Side-chain fit at a helical site on a DUF234 domain

A largely hydrophobic surface offers a binder few charges or hydrogen bonds by which to find its register. This was the problem posed by a bacterial DUF234 domain-containing protein, where the site consisted of nonpolar helical faces and an adjoining loop, edged by histidine and arginine. All structures were predicted, and every statement about binding was inferred from them without measurement.

The target sequence was: MPVIAPTWLRRDGRLDPERLLEAFVAFWRQHAEALLASTPYAEIAPHLVLMAFLHRVVNGRGRVEREVAIGSGRMDLLVEYGQDRLAMELKVWRPGDPDPKREGLAQLDGYLEGLGLDRGWLLIFDRRPGIARLRDRTTTEVALTPGGREVTVIRA

The starting 79-residue minibinder was: DRFKRYLKIFQEILKEEGFFDNREKYEEAFLDYLIFFFNNLDDGFDDGFDERFERFLRRLRRVDPRIYRVFRRFFDRLQ

Predicted complex (target, then binder):
Amino acid sequence: MPVIAPTWLRRDGRLDPERLLEAFVAFWRQHAEALLASTPYAEIAPHLVLMAFLHRVVNGRGRVEREVAIGSGRMDLLVEYGQDRLAMELKVWRPGDPDPKREGLAQLDGYLEGLGLDRGWLLIFDRRPGIARLRDRTTTEVALTPGGREVTVIRA
Amino acid sequence: DRFKRYLKIFQEILKEEGFFDNREKYEEAFLDYLIFFFNNLDDGFDDGFDERFERFLRRLRRVDPRIYRVFRRFFDRLQ
Repeated sequence: MPVIAPTWLRRDGRLDPERLLEAFVAFWRQHAEALLASTPYAEIAPHLVLMAFLHRVVNGRGRVEREVAIGSGRMDLLVEYGQDRLAMELKVWRPGDPDPKREGLAQLDGYLEGLGLDRGWLLIFDRRPGIARLRDRTTTEVALTPGGREVTVIRA
Repeated sequence: DRFKRYLKIFQEILKEEGFFDNREKYEEAFLDYLIFFFNNLDDGFDDGFDERFERFLRRLRRVDPRIYRVFRRFFDRLQ
């Protein structure tokens, strides 16, 4: 069986963040609702699904590190693939809570500075009732952190 | 639609085996399911799938006999 290069890699074999984002969004829209349904632990299921996706991405040739200590804080995830590193902060938006975007951007800003990285992902898992279906509400945008670093914000 | 059917079967087995009552065991088993399942999405569920599943089961038997029992039951239900 022929080996086909994954869509999230550049031609030189480096991780391509934009292609990875496209792959994640497509995956989430297609599968997340079913994967999150009927689980007894609904609040942690998005994290598990993301972890499994990232394991497939690195496919034994990289690492997915959890709860990474940076200064006095802990960043949720760091993906390492060859020379590439992608920092991720995860937030759950619960009913009655304010939008976690501002807090998440501030936290990720400090983590990016501590790691010497220019970019990262902020994932906001929206658990409020009565909004659109998961597949219809998955969005992405680019935002600036307080320190002027570009972050991809994913609402899922 | 096979994806949804398989997921439902696996969750029922987890419930029957008492994993719904233990968050840590549920997380371990469900993550293993997701990782195994996603790693096999590209290859599909052809004749090679059964062989790959049996190899996974052999490894799992050595590592975690309780989770192995869940996956063994799952595989048997798919037959």

The binder's first helix lay against target His31, Ala34 and Leu35, and its connecting loop met target Pro40 and Tyr41. Its second helix ran along the target from Ile44 to Arg56, which formed a salt bridge with binder Asp42. Each variant was compared with the reference, the best design up to that point, initially the starting sequence.

The combination of F20Q, E27F and L31I was computed to be strongly negative for binding. In the reference, binder Phe20 rested on target Pro40, Glu27 on target Ile44 and Leu48, and Leu31 on target Met51 and Ala52. The variant could not be placed reliably, and no single mutation could be blamed.

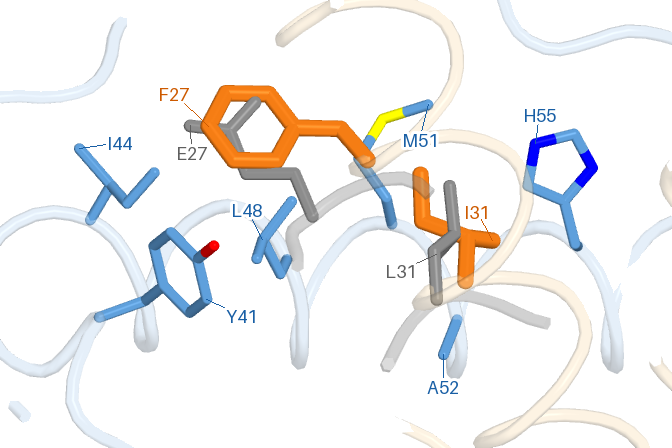
Binder L31I and E27F near target Ile44, Leu48, Met51 and Ala52, with old side chains gray, new ones orange and target residues blue. Throughout, dashed lines are the polar contacts of just the one model drawn; the description keeps to bonds found in a majority of the models.

With N39Q introduced, the predicted affinity held steady, and the reference was kept. Asn39, in the binder's second helix, had only grazed target Arg56, and the longer glutamine grazed target Asn59 instead. Either amide seemed to suit this peripheral position.

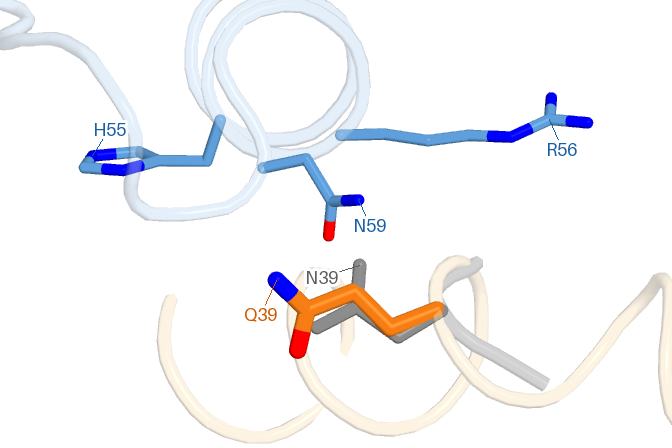
Binder N39Q beside target His55, Arg56 and Asn59.

The A29G variant was predicted to bind far less tightly than the reference. Binder Ala29 had no persistent target contact, yet the variant lacked a dependable pose. Glycine favors helices much less than alanine does, so it may have destabilized the second helix, which carried much of the interface.

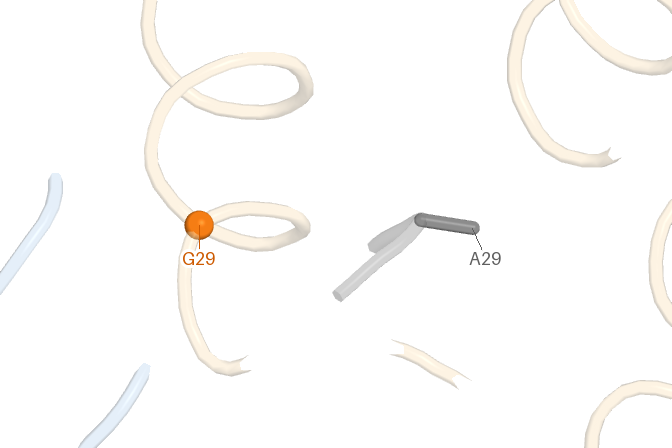
Binder A29G laid onto the reference pose, with no target residue close enough to draw.

Together, F3I, E27D and L31N gave a strongly negative predicted outcome. Binder Phe3 had covered target His31 and Leu35 from the first helix, while the other two positions lined the target's nonpolar stretch from Ile44 to Ala52. No convincing pose emerged. Short polar side chains plausibly suited that stretch poorly, although their effects were not isolated.

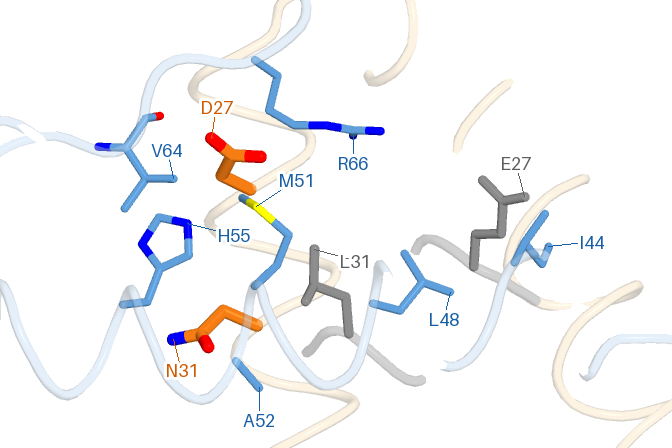
Binder L31N and E27D near target Ile44, Leu48, Met51 and Ala52.

With N22I introduced, the modelled affinity fell sharply. Asn22, in the binder's loop, had only brushed target Tyr41, and the variant's placement was uncertain. So slight a contact did not explain the loss. Asparagine adopts turn conformations that β-branched isoleucine resists, so the loop's shape may have suffered.

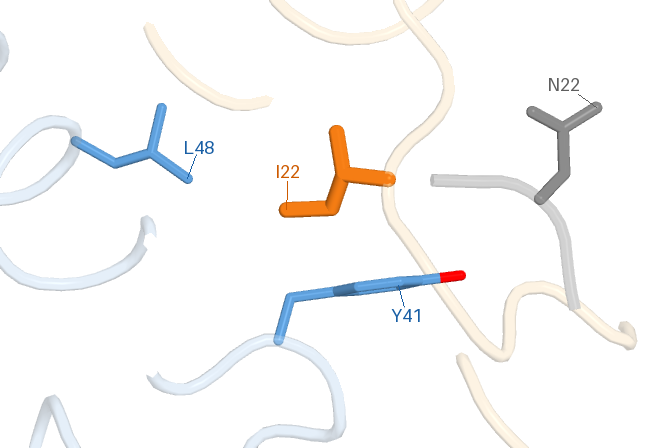
Binder N22I laid onto the reference pose, near target Tyr41 and Leu48.

The variant carrying F3K, L34Y and I35L was expected to bind much more weakly. Binder Leu34 had nestled among target Leu35, Leu48, Val49 and Ala52, with binder Ile35 against target Ala52 and His55. No reliable complex was obtained. Possible causes included the charge replacing binder Phe3 and the bulky phenol at the center of the site.

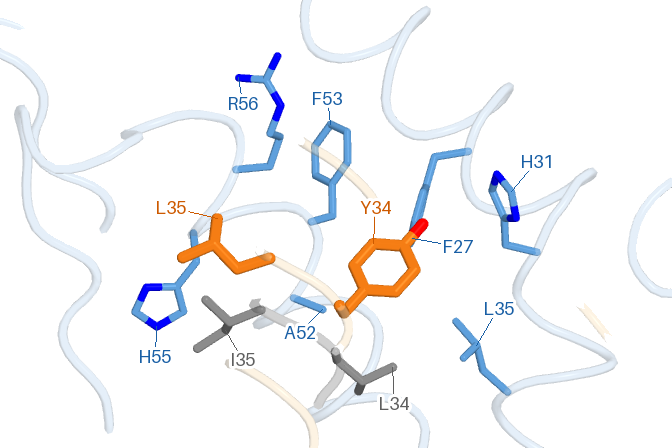
Binder L34Y and I35L near target Leu35, Ala52, Phe53 and His55.

The computed effect of F19W, D21Q and E27R was strongly unfavorable. In the binder's loop, Phe19 had no lasting target contact and Asp21 only skimmed target Tyr41, while Glu27 lay on target Ile44 and Leu48. The variant had no well-defined pose, so a disturbed loop could not be distinguished from the charge reversal at position 27.

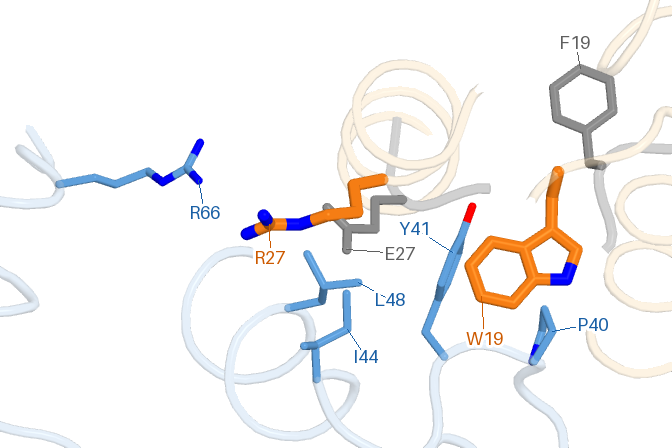
Binder E27R and F19W with target Pro40, Tyr41, Ile44, Leu48 and Arg66.

With L34W alone, the predicted affinity dropped steeply. The binder's leucine had fitted between target Leu35, Leu48, Val49 and Ala52, whereas the tryptophan variant could not be positioned with confidence. The recess was probably too small for an aromatic ring, consistent with the earlier variant containing L34Y.

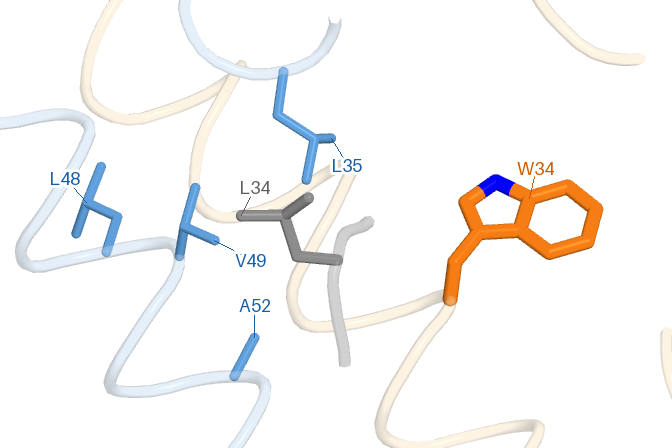
Binder L34W laid onto the reference pose, among target Leu35, Leu48, Val49 and Ala52.

The F20H variant was predicted to bind about as tightly as the reference and was not adopted. Like phenylalanine, the histidine lay on target Pro40 and kept the backbone hydrogen bond to target Tyr41, so a more polar ring appeared acceptable here. Elsewhere, binder Phe38 gained contact with target Phe53.

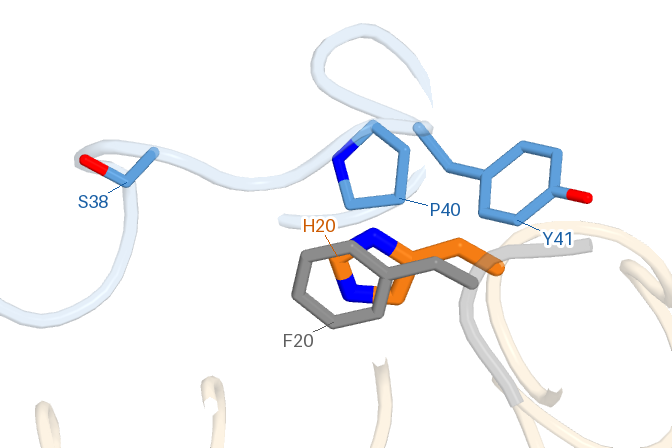
Binder F20H beside target Ser38, Pro40 and Tyr41.

Combining L7M, E27D and F38M was strongly negative for computed binding. Binder Leu7 had touched target Leu35, and binder Phe38 had packed against target Phe27, Leu35 and Ala52, with a backbone hydrogen bond to Arg56. No trustworthy pose remained. Flexible methionines may have packed less firmly, but the shortened acid at position 27 was also a possible cause.

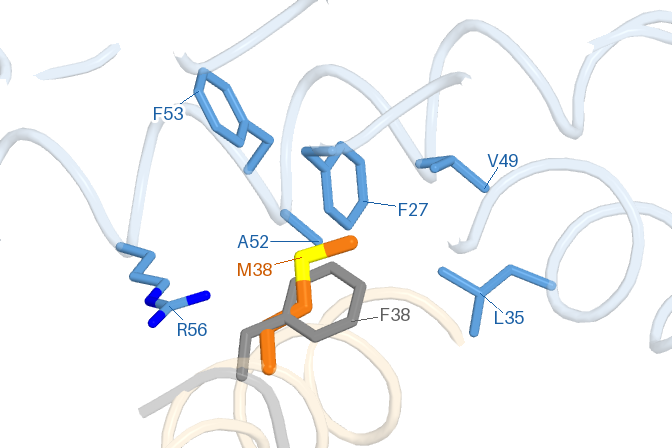
Binder F38M near target Phe27, Leu35, Ala52 and Arg56.

With D43N introduced, the modelled affinity was essentially unchanged, and the starting design remained the reference. Neither side chain engaged the target persistently from this point in the second helix, suggesting that the charge was dispensable.

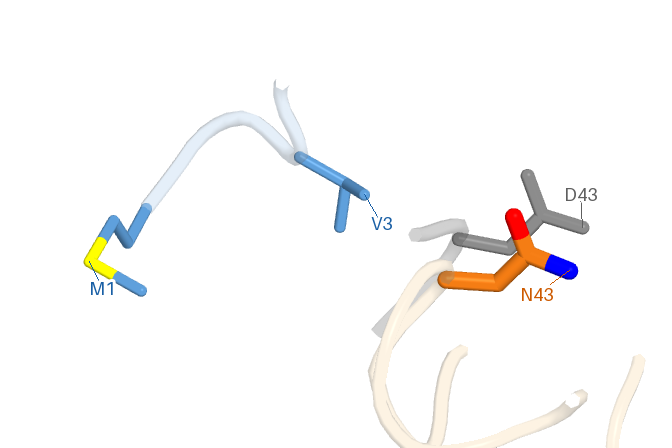
Binder D43N with target Met1 and Val3.

The L7V variant was predicted to bind far more tightly and became the reference. Valine preserved the first helix's contact with target Leu35, and binder Phe38 now reached target Phe53. That contact had also appeared with F20H to no benefit, so it could not explain the gain by itself. The shorter side chain may have let the helices seat more closely.

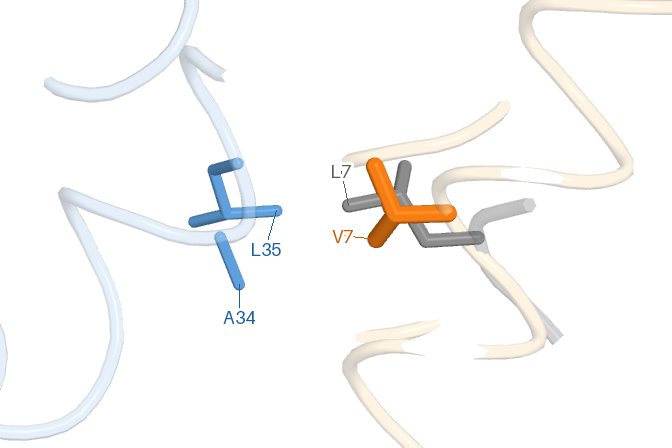
Binder L7V beside target Ala34 and Leu35.

On this background, F3L, D32E and F38I were computed to be positive for binding, and all were carried forward. Binder Leu3 retained target His31 and Leu35 and added Ala34. Binder Ile38 kept the phenylalanine's partners, target Phe27, Leu35, Ala52 and Phe53, and also packed against Arg56. Glu32, like the aspartate before it, stayed clear of the target. Binder Lys4, Val7 and Lys8 gained contact with target Ala37, while binder Leu34 lost target Ala52. Smaller aliphatic groups may again have eased the fit, but no mutation could be credited individually.

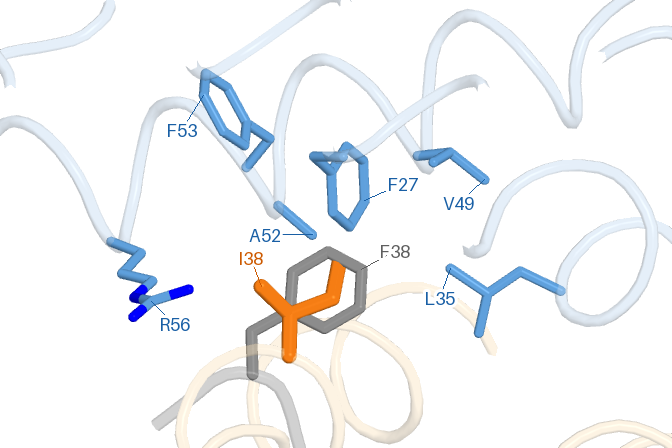
Binder F38I among target Phe27, Leu35, Ala52, Phe53 and Arg56.

With K4A, D21G and Y26W introduced, the predicted affinity fell. Binder Ala4 lost the lysine's packing on target Ala34 and Ala37, and Gly21 lost a faint contact with target Tyr41. Binder Tyr26 had hydrogen-bonded to target Thr39 and covered Pro40 and Tyr41, but tryptophan kept only Tyr41. Binder Lys8 and Gln11 also withdrew from target Ala37 and Ser38, and binder Arg23 lost its backbone hydrogen bond to Tyr41, suggesting a looser hold on the target loop.

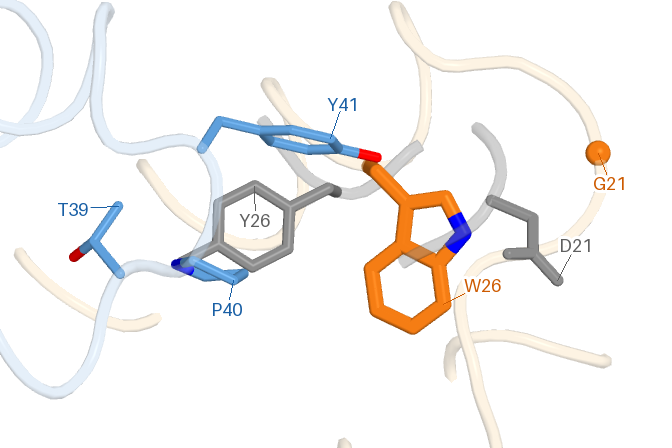
Binder Y26W and D21G near target Thr39, Pro40 and Tyr41.

The variant with Y26W alone was expected to bind about as tightly as the reference, which was retained. The indole gave up the hydrogen bond to target Thr39 but covered Pro40 and Tyr41 and extended to Ala45 and Leu48, while binder Val7 and Lys8 left target Ala37. The added packing apparently offset these losses. The preceding decline therefore probably involved K4A or D21G, alone or in combination with the tryptophan.

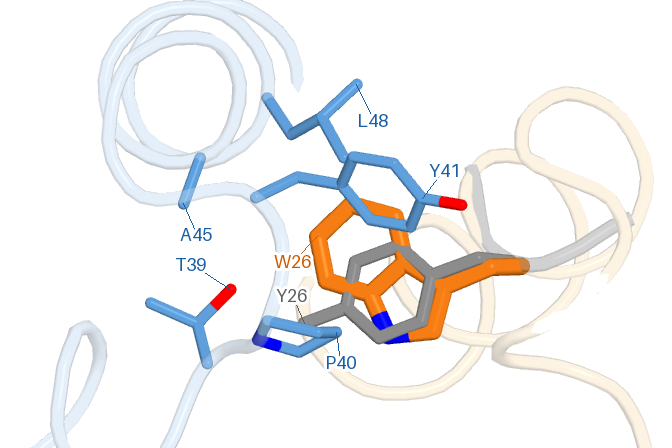
Binder Y26W with target Thr39, Pro40, Tyr41, Ala45 and Leu48.

The computed outcome of Q11Y, F20W and N39W was strongly negative. Binder Gln11 had packed on target Ser38, whereas tyrosine only grazed Thr39. Binder Trp20 rested on target Tyr41 but lost Pro40 and the backbone hydrogen bond, while binder Trp39 made fuller contact with target Arg56 and Asn59. The first helix lost contacts with target Ala34 and Ala37, as though the added bulk had shifted the binder.

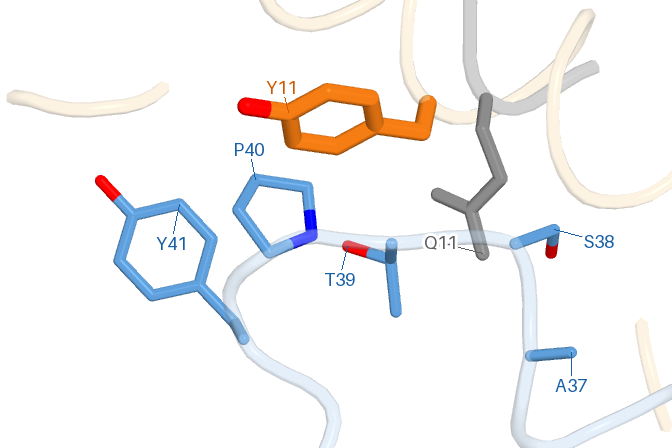
Binder Q11Y beside the target loop from Ala37 to Tyr41.

With V7F, F20Y and L34I introduced, the predicted affinity fell markedly. Binder Phe7 kept target Ala37 but lost Leu35, and binder Tyr20 preserved the phenylalanine's contacts. Binder Ile34 kept target Leu35 but exchanged Leu48 and Val49 for Ala52. Binder Leu3 and Lys4 shed contacts, although binder Gln11 gained a hydrogen bond to the target Ser38 backbone and binder Phe30 reached target Ala45 and Val49. Poorer fit at positions 7 and 34 was a plausible cause, though these mutations were not separated.

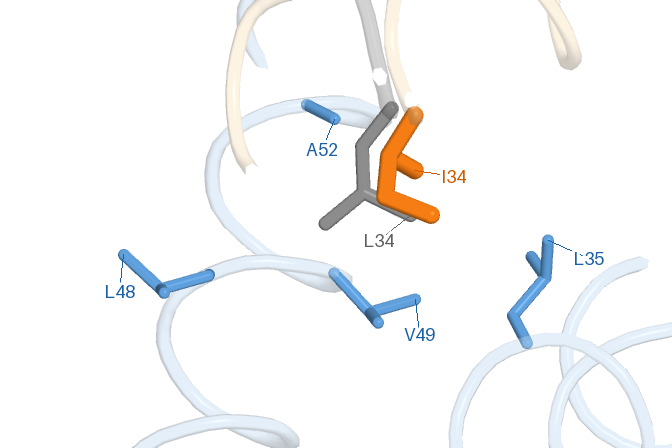
Binder L34I among target Leu35, Leu48, Val49 and Ala52.

The best design overall thus carried F3L, L7V, D32E and F38I. It had a confidently modelled interface and was predicted to bind far more tightly than the starting design.

Its sequence was: DRLKRYVKIFQEILKEEGFFDNREKYEEAFLEYLIFFINNLDDGFDDGFDERFERFLRRLRRVDPRIYRVFRRFFDRLQ

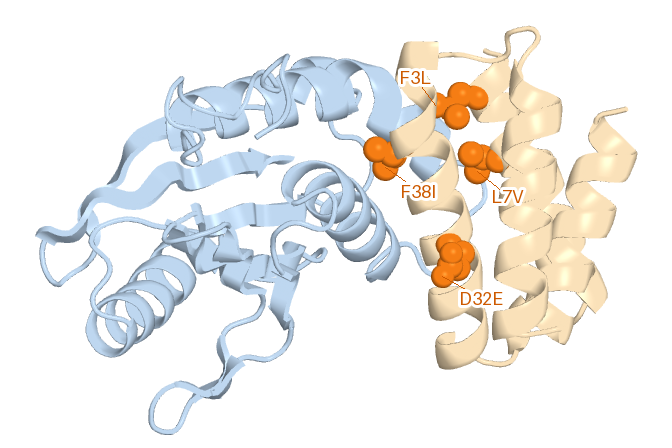
The final complex, with the target pale blue, the binder pale orange and side chains differing from the start shown as orange spheres.

Overall, the predictions favored compact aliphatic side chains around target Leu35. Valine at binder position 7 had the clearest support, with leucine at 3 and isoleucine at 38 favored as part of a group. Leucine remained preferred at 34, against target Leu35, Leu48 and Val49. At the target's Pro40 and Tyr41, the models accepted phenylalanine or histidine at binder position 20 and tyrosine or tryptophan at 26. Binder Glu27, Leu31 and Ile35 lined the target helix and Asp42 paired with target Arg56, although none was tested alone. The predictions argued against tryptophan at 34, glycine at helical position 29 and isoleucine at loop position 22, and, less conclusively, against large rings at 7 and 11.